# Designing an antibody Fv against YfiO

YfiO is a subunit of the outer membrane protein assembly complex of Enterobacterales, and the sequence here may represent one domain. The site is mostly helical, with a short loop, and mixes nonpolar patches with charged side chains.

Target: MPQSVLFFLKNRLAKYELSVAKFYTKRGAYVAVINRVEQMMRDYPDTEATREALVYMENAYKKLGLTQEADKVASLIAANPA

Starting design: VH: QVQLQESGAEVMKPGASVKISCKATGYTFLLYTIEWMKQRPGGGLEYIGEINPAKGSTYYNEKFKGKATFTADTSSNTAYMQLSSLTSEDSAVYYCARELFGMEYWGQGTTLTVSS VL: DIELTQSPATLSVTPGDSVSLSCRASQSIELYLHWYQQKSHEPPRLLIKYAKIRESGIPSRFSGSGSGTDFTLSINSVETEDFGMYFCGQSKSKTKTFGGGTKLEIK

Computed backbone of the complex, before any changes:
């Protein structure tokens, strides 16, 4: 498969996964948000969608009362600017 | 696929040093901390410490300061743990694990035997 | 260091039984408690993180509960593949610590 097609496909899949994380956020399913963003970090680490998804992950950790982990996500966001 | 591949088993004499490697594949090495654990026969797990490959910063459990030294080679995506001044108390299985939000992936373990 | 005390040391059960494993911390670790399974000659496998969050790929018969100092791993209807060692570990402090383990064995 050509490299340009792989890049396009990965970005499309990552955007889909981001939309799922947003859906779970609206429903308050914060564990599901974390699981999806972890999947995105494994499968689509170099995409803009994954970088945006970290914001939702930070919020999810805050909502679950896991402030140390939310702070860790904030550090990742700061280290990987757009 | 995420994989942590450790170096092979070692048989060492007291007083020697050994360097255990942990090669990471299938993920962004600099994104995750590498943690090191010791497990003796019959045994509980002990946390030795960690290295952040991006910063090169380390943290050591006080119990292992002076015993263990961590390094990382970002060009080969490999973390290392050196154990110095070996005694029979150092005989154990040593694990590396990838950590960010939990220790999801572990190496297969390196068995170290220190015998006189 | 934060000490984790697991009980019982050994559980002997028949497949199909439901069991609970206890982990108690010497001081509050909030939700920073994790559960691992270890079979003979294998590395530990993460089951539950942050007391209650099941790791991806872990069967739903495993669940975690508790906060502060008192934590429980529950296995609903033990299967033959579940026999082995179970450890808790905490990440509240920089020096992470583990419990001594509970051996789940066939009766």
């Amino acid at each position: 498969m050509p490299q340009s097609v792989l890049f396009f496909l990965k970005n499309r899949l990552a955007k889909y996964e981001l939309s799922v994380a947003k859906f779970y956020t609206k429903r308050g399913a914060y564990v599901a948000v974390i699981n999806r963003v972890e999947q995105m970090m494994r499968d689509y680490p170099d995409t803009e969608a994954t970088r945006e998804a970290l914001v939702y992950m930070e919020n999810a950790y805050k909502k679950l009362g896991l402030t140390q982990e939310a702070d860790k996500v904030a550090s990742l966001i700061a280290a990987n600017p757009a | 696929q995420v994989q942590l591949q450790e170096s092979g088993a070692e048989v060492m004499k007291p007083g020697a040093s050994v360097k255990i490697s942990c090669k990471a594949t299938g993920y962004t090495f600099l994104l995750y901390t590498i943690e090191w654990m010791k497990q003796r026969p019959g045994g509980g797990l002990e946390y030795i410490g960690e290295i952040n490959p991006a910063k090169g910063s380390t943290y050591y459990n006080e119990k292992f300061k002076g015993k263990a030294t961590f390094t990382a080679d970002t060009s080969s995506n490999t973390a290392y743990m050196q154990l110095s001044s070996l005694t029979s108390e150092d005989s154990a299985v040593y694990y590396c694990a990838r950590e960010l939000f939990g220790m999801e992936y572990w190496g297969q373990g390196t068995t170290l035997t220190v015998s006189s | 260091d934060i000490e984790l005390t697991q009980s019982p040391a050994t559980l002997s059960v028949t497949p199909g039984d439901s069991v609970s494993l206890s982990c108690r911390a010497s001081q509050s670790i909030e939700l920073y408690l994790h559960w691992y399974q270890q079979k003979s000659h294998e590395p530990p496998r993460l089951l539950i993180k942050y007391a209650k969050i099941r790791e991806s790929g872990i069967p739903s018969r495993f669940s975690g509960s508790g906060s502060g100092t008192d934590f429980t791993l529950s296995i609903n209807s033990v299967e033959t593949e579940d026999f082995g060692m179970y450890f808790c570990g905490q990440s509240k402090s920089k020096t992470k610590t583990f419990g001594g383990g509970t051996k789940l064995e066939i009766k």

However plausible they look, all structures and binding effects here are computed predictions, not measurements. H: and L: mark the binder's heavy and light chains, unprefixed residues belong to the target, and numbering is sequential along each chain. Each trial modifies the current lead, the best design so far, and is compared with it.

## CDR-L2 and the surface around E69

What does L:K52I + L:S56H do in CDR-L2? The design is predicted to bind far better and becomes the current lead. Neither original residue holds a steady contact, whereas L:I52 grazes V31 and L:H56 lies against R42 and hydrogen-bonds to it. The ring may help by offering both a flat surface and a polar partner, though the two replacements are not tested separately.

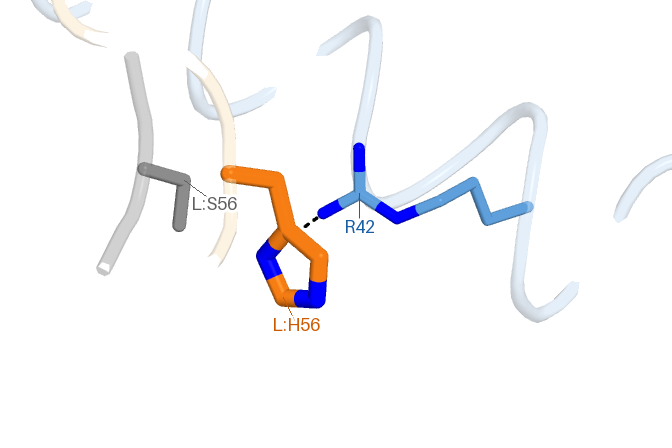
L:S56H beside R42, with the old side chain gray, the new one orange and the target blue. Throughout, dashed lines are the polar contacts of just the one model drawn; the text counts only contacts that most of the models share.

How does H:L100H + L:Y32S + L:Y50K fare? It ranks far lower, and the complex cannot be modelled reliably. In the current lead, H:L100 touches L76 and makes a backbone hydrogen bond with K72, while both tyrosines cover L66 and E69. Losing two rings probably strips away useful packing.

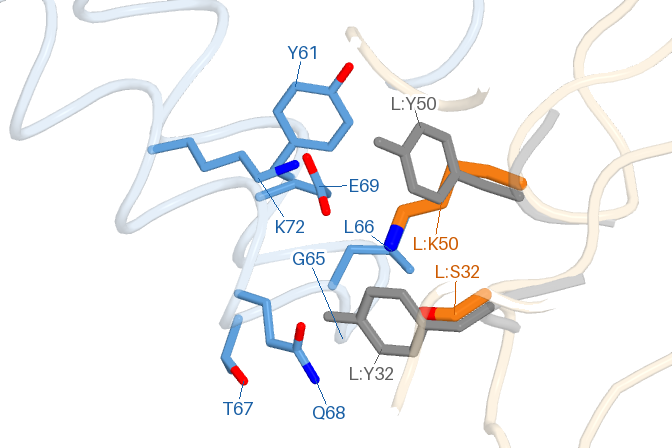
L:Y50K and L:Y32S near L66, Q68 and E69, overlaid on the earlier pose.

What follows from H:Y32N + L:Y50V + L:I53V? The modelled interaction gets much weaker, with no dependable placement. H:Y32 has no stable contact to lose, but L:Y50 hydrogen-bonds to E69 and L:I53 rests on V31. Valine lacks the hydroxyl and is shorter than either, which may loosen both contacts.

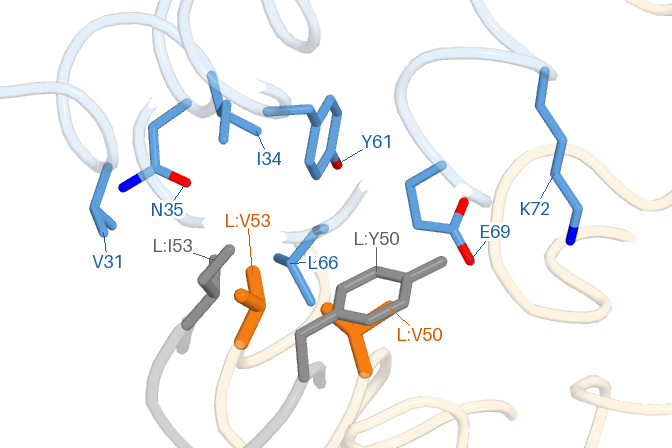
L:Y50V and L:I53V with V31, L66 and E69.

Where does L:Y32R + L:E55Q + L:K92N rank? It ranks higher, and all three replacements are carried forward. In CDR-L1, L:R32 still lies against L66 and Q68, trading a hydrogen bond to the Q68 backbone for a salt bridge with E69. L:Q55 removes a negative charge near E38, and L:N92 gives up a faint contact with Q68. Better charge matching with this acidic surface is a likely explanation.

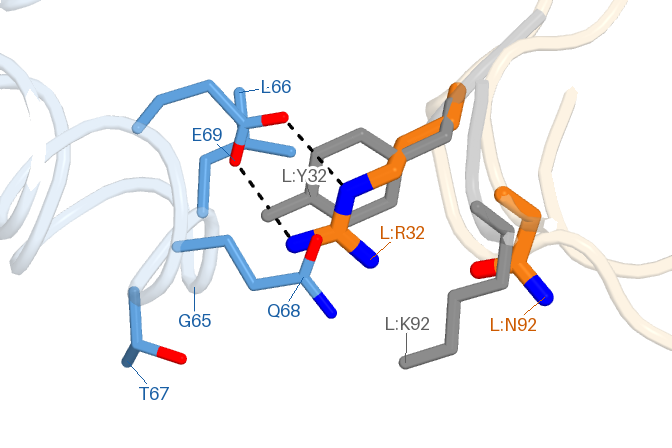
L:Y32R and L:K92N near L66, Q68 and E69.

## CDR-H3 and the neighbouring light-chain contacts

What happens with H:F101K + L:I53W? The variant is predicted to bind worse, and it sits differently on the target. H:F101 in CDR-H3 nestles among Y61, E69, K72, V73 and L76; the lysine instead meets I34 and M57 and pairs with E38. L:W53 leaves V31 for a surface including M41, L54 and L76. These new contacts apparently fail to repay those lost.

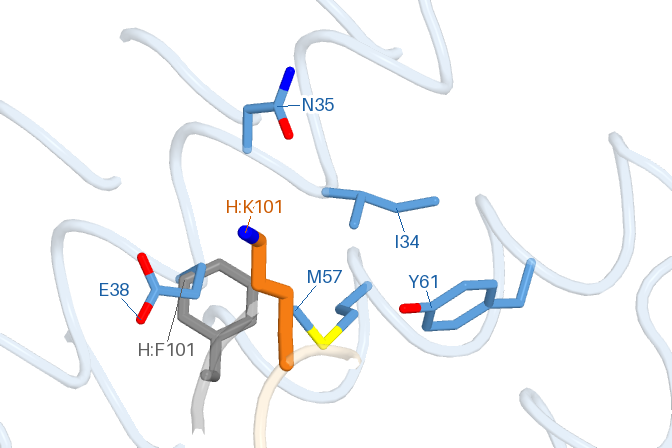
H:F101K near I34, E38 and M57, with the old binder superimposed on the new pose.

How does H:E99S + H:L100M + L:R32S compare? It ranks much lower, and its position on the target is uncertain. The serines remove the charges behind two salt bridges, H:E99 to K72 and L:R32 to E69. That is a plausible cost, while the effect of methionine, where H:L100 makes a backbone hydrogen bond with K72, is unknown.

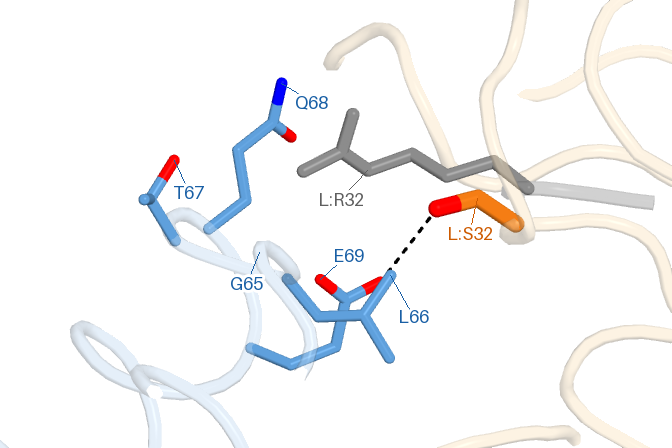
L:R32S beside L66, Q68 and E69.

What is the effect of L:I29V + L:L31A + L:H56S? Predicted binding is far worse. L:S56 keeps a hydrogen bond to R42 but loses the ring's packing. L:A31 skims only L66, where leucine also reaches L64, and neither L:I29 nor L:V29 steadily engages the target. Elsewhere, L:I52 loses V31 and H:E104 sits near the similarly charged E38. Several small penalties may be adding up.

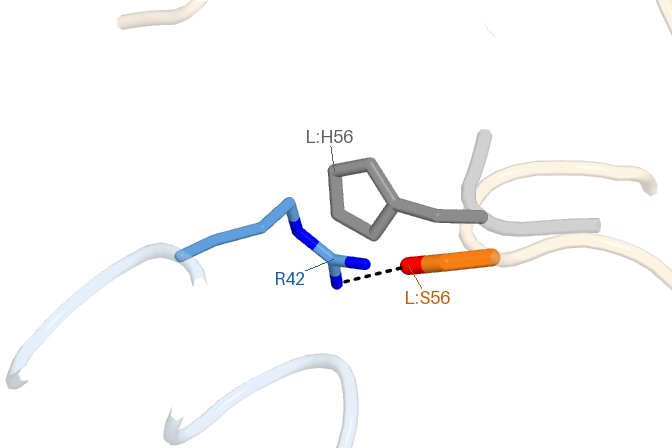
L:H56S next to R42.

And L:E30Q + L:K49I + L:H56Y? The modelled interaction becomes far weaker, leaving no trustworthy arrangement. L:E30 only brushes G65, but the framework residue L:K49 forms a salt bridge with E38 that isoleucine cannot make. The bulkier tyrosine may also fit R42 less well than histidine does.

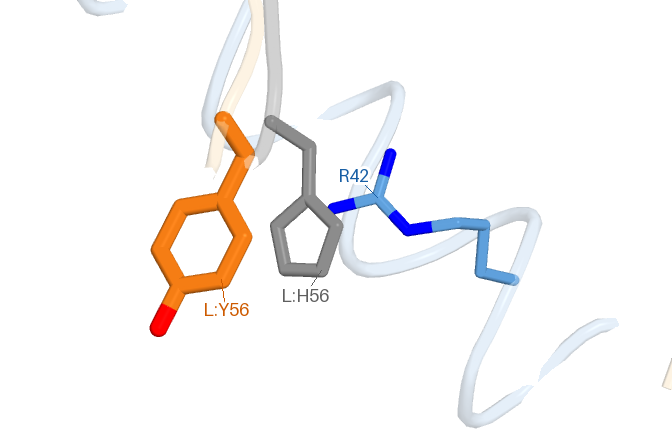
L:H56Y beside R42, overlaid on the earlier pose.

What comes of H:F101I + L:E30W + L:R32S? The design ranks far lower and docks differently. H:I101 touches E38 instead of the patch around Y61 and V73. L:W30 reaches P45, D46, R51 and N80, while L:S32 merely grazes P45, without arginine's bridge to E69. Keeping H:101 nonpolar seems insufficient to hold the original arrangement in this combination.

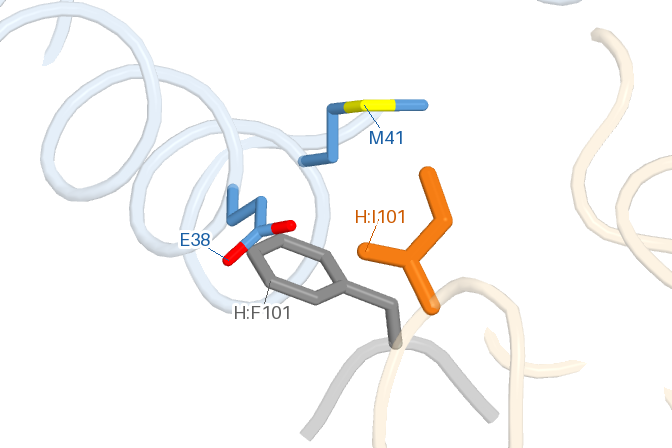
H:F101I near E38 and M41, with the old binder superimposed on the new pose.

How does the pair H:F101K + L:K49H perform? It is predicted to bind much worse, and no convincing complex emerges. Lysine brings a charge to a position that faces Y61, V73 and L76. Histidine, shorter than L:K49 and mostly neutral, is probably a poor substitute in the salt bridge with E38.

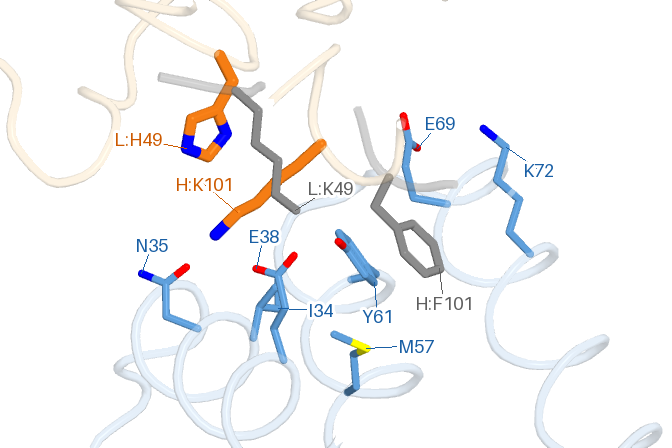
H:F101K and L:K49H with E38, Y61, E69 and K72.

What about H:F101E + H:E104Q + L:L31N? This variant ranks far lower and cannot be placed with confidence. H:E104 has no lasting contact in the current lead, and L:L31 only skims L64 and L66. Suspicion therefore falls on H:E101, which would replace broad aromatic packing with a negative charge beside E69, although the trial does not isolate it.

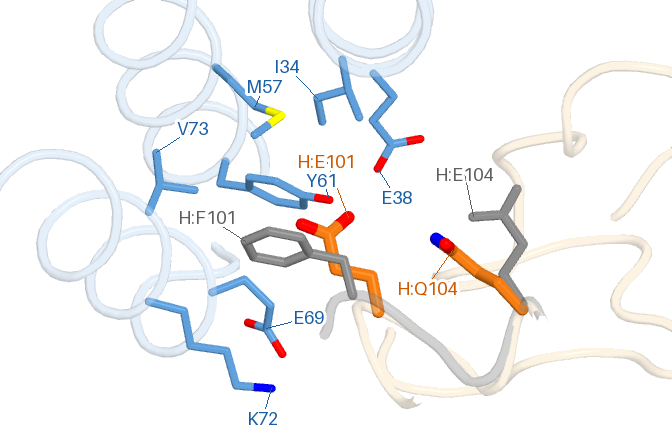
H:F101E and H:E104Q near E38, Y61, E69 and V73, overlaid on the earlier pose.

What does H:Y32S + H:Y105K change? The modelled interaction gets weaker. The tyrosines lightly touch M41 and R42, respectively, and neither successor holds a contact. H:F101 also loses Y61 and E69, while H:M103 gains E38 and M41 and L:Y50 gains Y61. These peripheral rings may help position CDR-H3.

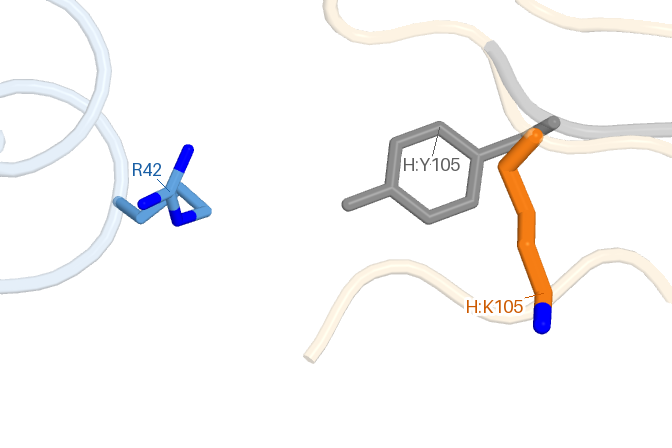
H:Y105K beside R42.

Where does H:L30Y + H:F101P + H:E104D land? It is predicted to bind better and becomes the current lead. H:P101 retains contact with Y61, E69 and V73 but not K72 or L76. Meanwhile, H:Y32 settles against L76 and H:L100 against E38. H:30 and H:104 make no steady contact before or after. Proline may constrain the loop in a shape that suits its neighbours, but the gain belongs to the three replacements together.

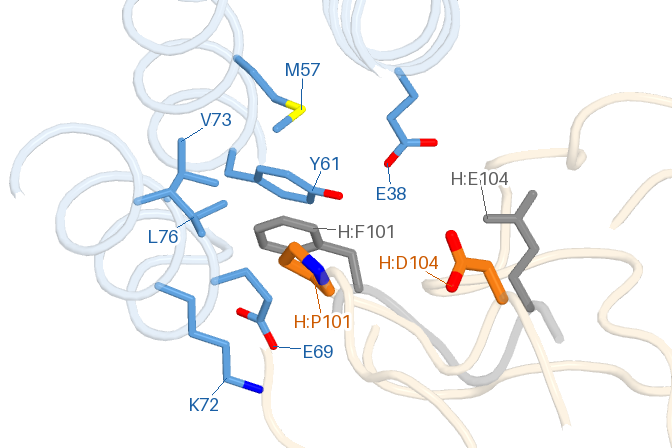
H:F101P and H:E104D with E38, Y61, E69, V73 and L76.

## CDR-L1 and the L66 to E69 stretch

What results from H:Y32L + L:R32Y? The design ranks far lower. H:L32 still touches L76, and L:Y32 covers L66, Q68 and E69, but hydrogen bonds to the T67 and Q68 backbone take the place of the E69 salt bridge. L:I52 loses V31, while L:K49 gains a hydrogen bond to Y61. The charge pair may be worth more than the added bonds, though the heavy-chain replacement could contribute too.

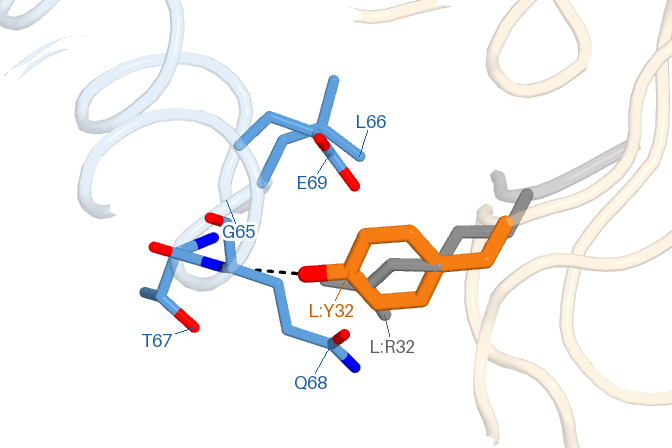
L:R32Y near L66, T67, Q68 and E69.

How does H:E99D + L:R32Y + L:H56S turn out? Predicted binding is much worse, with the docking left unresolved. Aspartate keeps the charge of H:E99 but has less reach toward K72. Tyrosine cannot form a salt bridge with E69, and serine offers R42 little surface, so three contacts may suffer at once.

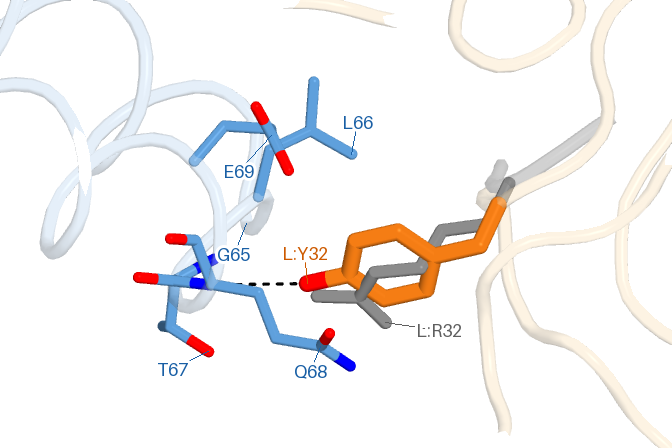
L:R32Y alongside target residues G65 to E69.

What does L:R32L + L:I53V bring? The modelled interaction gets far weaker, and the binder finds no reliable orientation. Leucine could suit L66 but cannot balance the charge of E69, while valine offers V31 less surface than isoleucine. Either loss could matter.

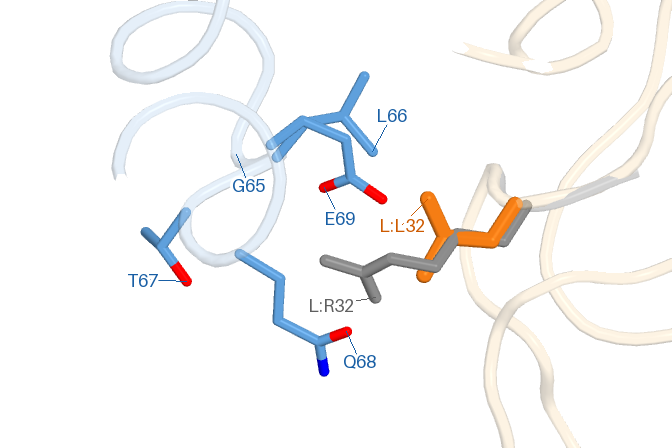
L:R32L near L66, Q68 and E69, overlaid on the earlier pose.

How does L:R32S + L:Y50F + L:I52F rank? It ranks far below the current lead, without a well-defined complex. E69 is deprived of both the charge of L:R32 and the hydroxyl of L:Y50, which probably leaves it poorly partnered. The larger L:F52 might also crowd V31, where isoleucine fits.

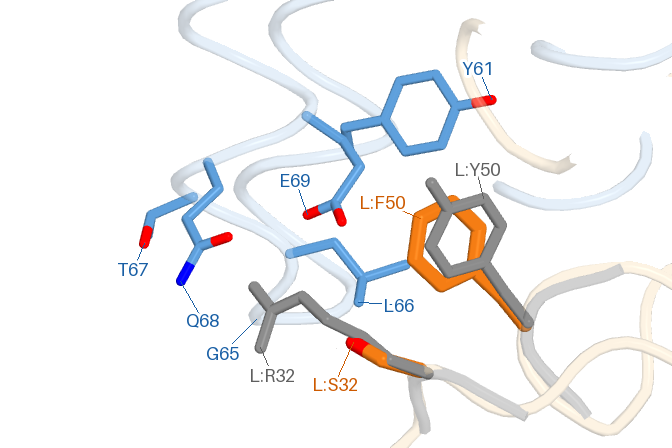
L:Y50F and L:R32S near Y61, L66 and E69, overlaid on the earlier pose.

## The interface as a whole

The best design combines H:L30Y + H:F101P + H:E104D with L:Y32R + L:K52I + L:E55Q + L:S56H + L:K92N. It is predicted to bind far better than the starting design, and its interface is modelled with confidence.

Final design: VH: QVQLQESGAEVMKPGASVKISCKATGYTFYLYTIEWMKQRPGGGLEYIGEINPAKGSTYYNEKFKGKATFTADTSSNTAYMQLSSLTSEDSAVYYCARELPGMDYWGQGTTLTVSS VL: DIELTQSPATLSVTPGDSVSLSCRASQSIELRLHWYQQKSHEPPRLLIKYAIIRQHGIPSRFSGSGSGTDFTLSINSVETEDFGMYFCGQSNSKTKTFGGGTKLEIK

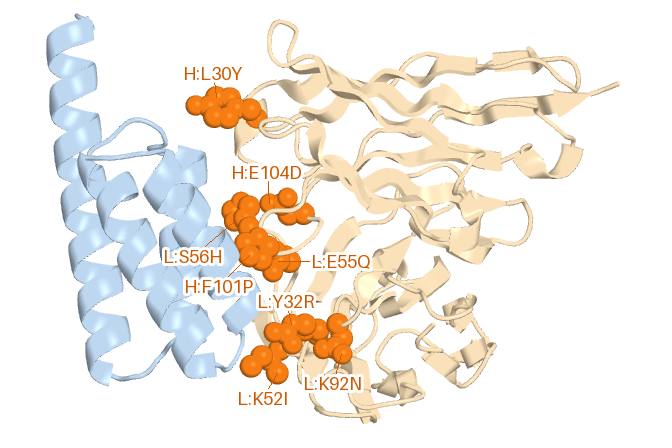
The final complex, with the target pale blue, the binder pale orange and side chains that differ from the start as orange spheres.

The predictions favor a binder that matches the site's charges: arginine at L:32 for E69, lysine at L:49 for E38 and glutamate at H:99 for K72, with a neutral residue at L:55. Tyrosine at L:50 covers L66 and hydrogen-bonds to E69, while histidine at L:56 gives R42 both packing and a hydrogen bond. Proline at H:101 meets Y61 and V73, isoleucines at L:52 and L:53 cover V31, H:Y32 rests on L76 and H:L100 lies along E38.

Because every trial combines replacements, these individual preferences remain inferences. Taken together, the predictions argue against putting a charge at H:101, giving up the salt bridges, or shrinking the side chains that cover L66, E69 and R42.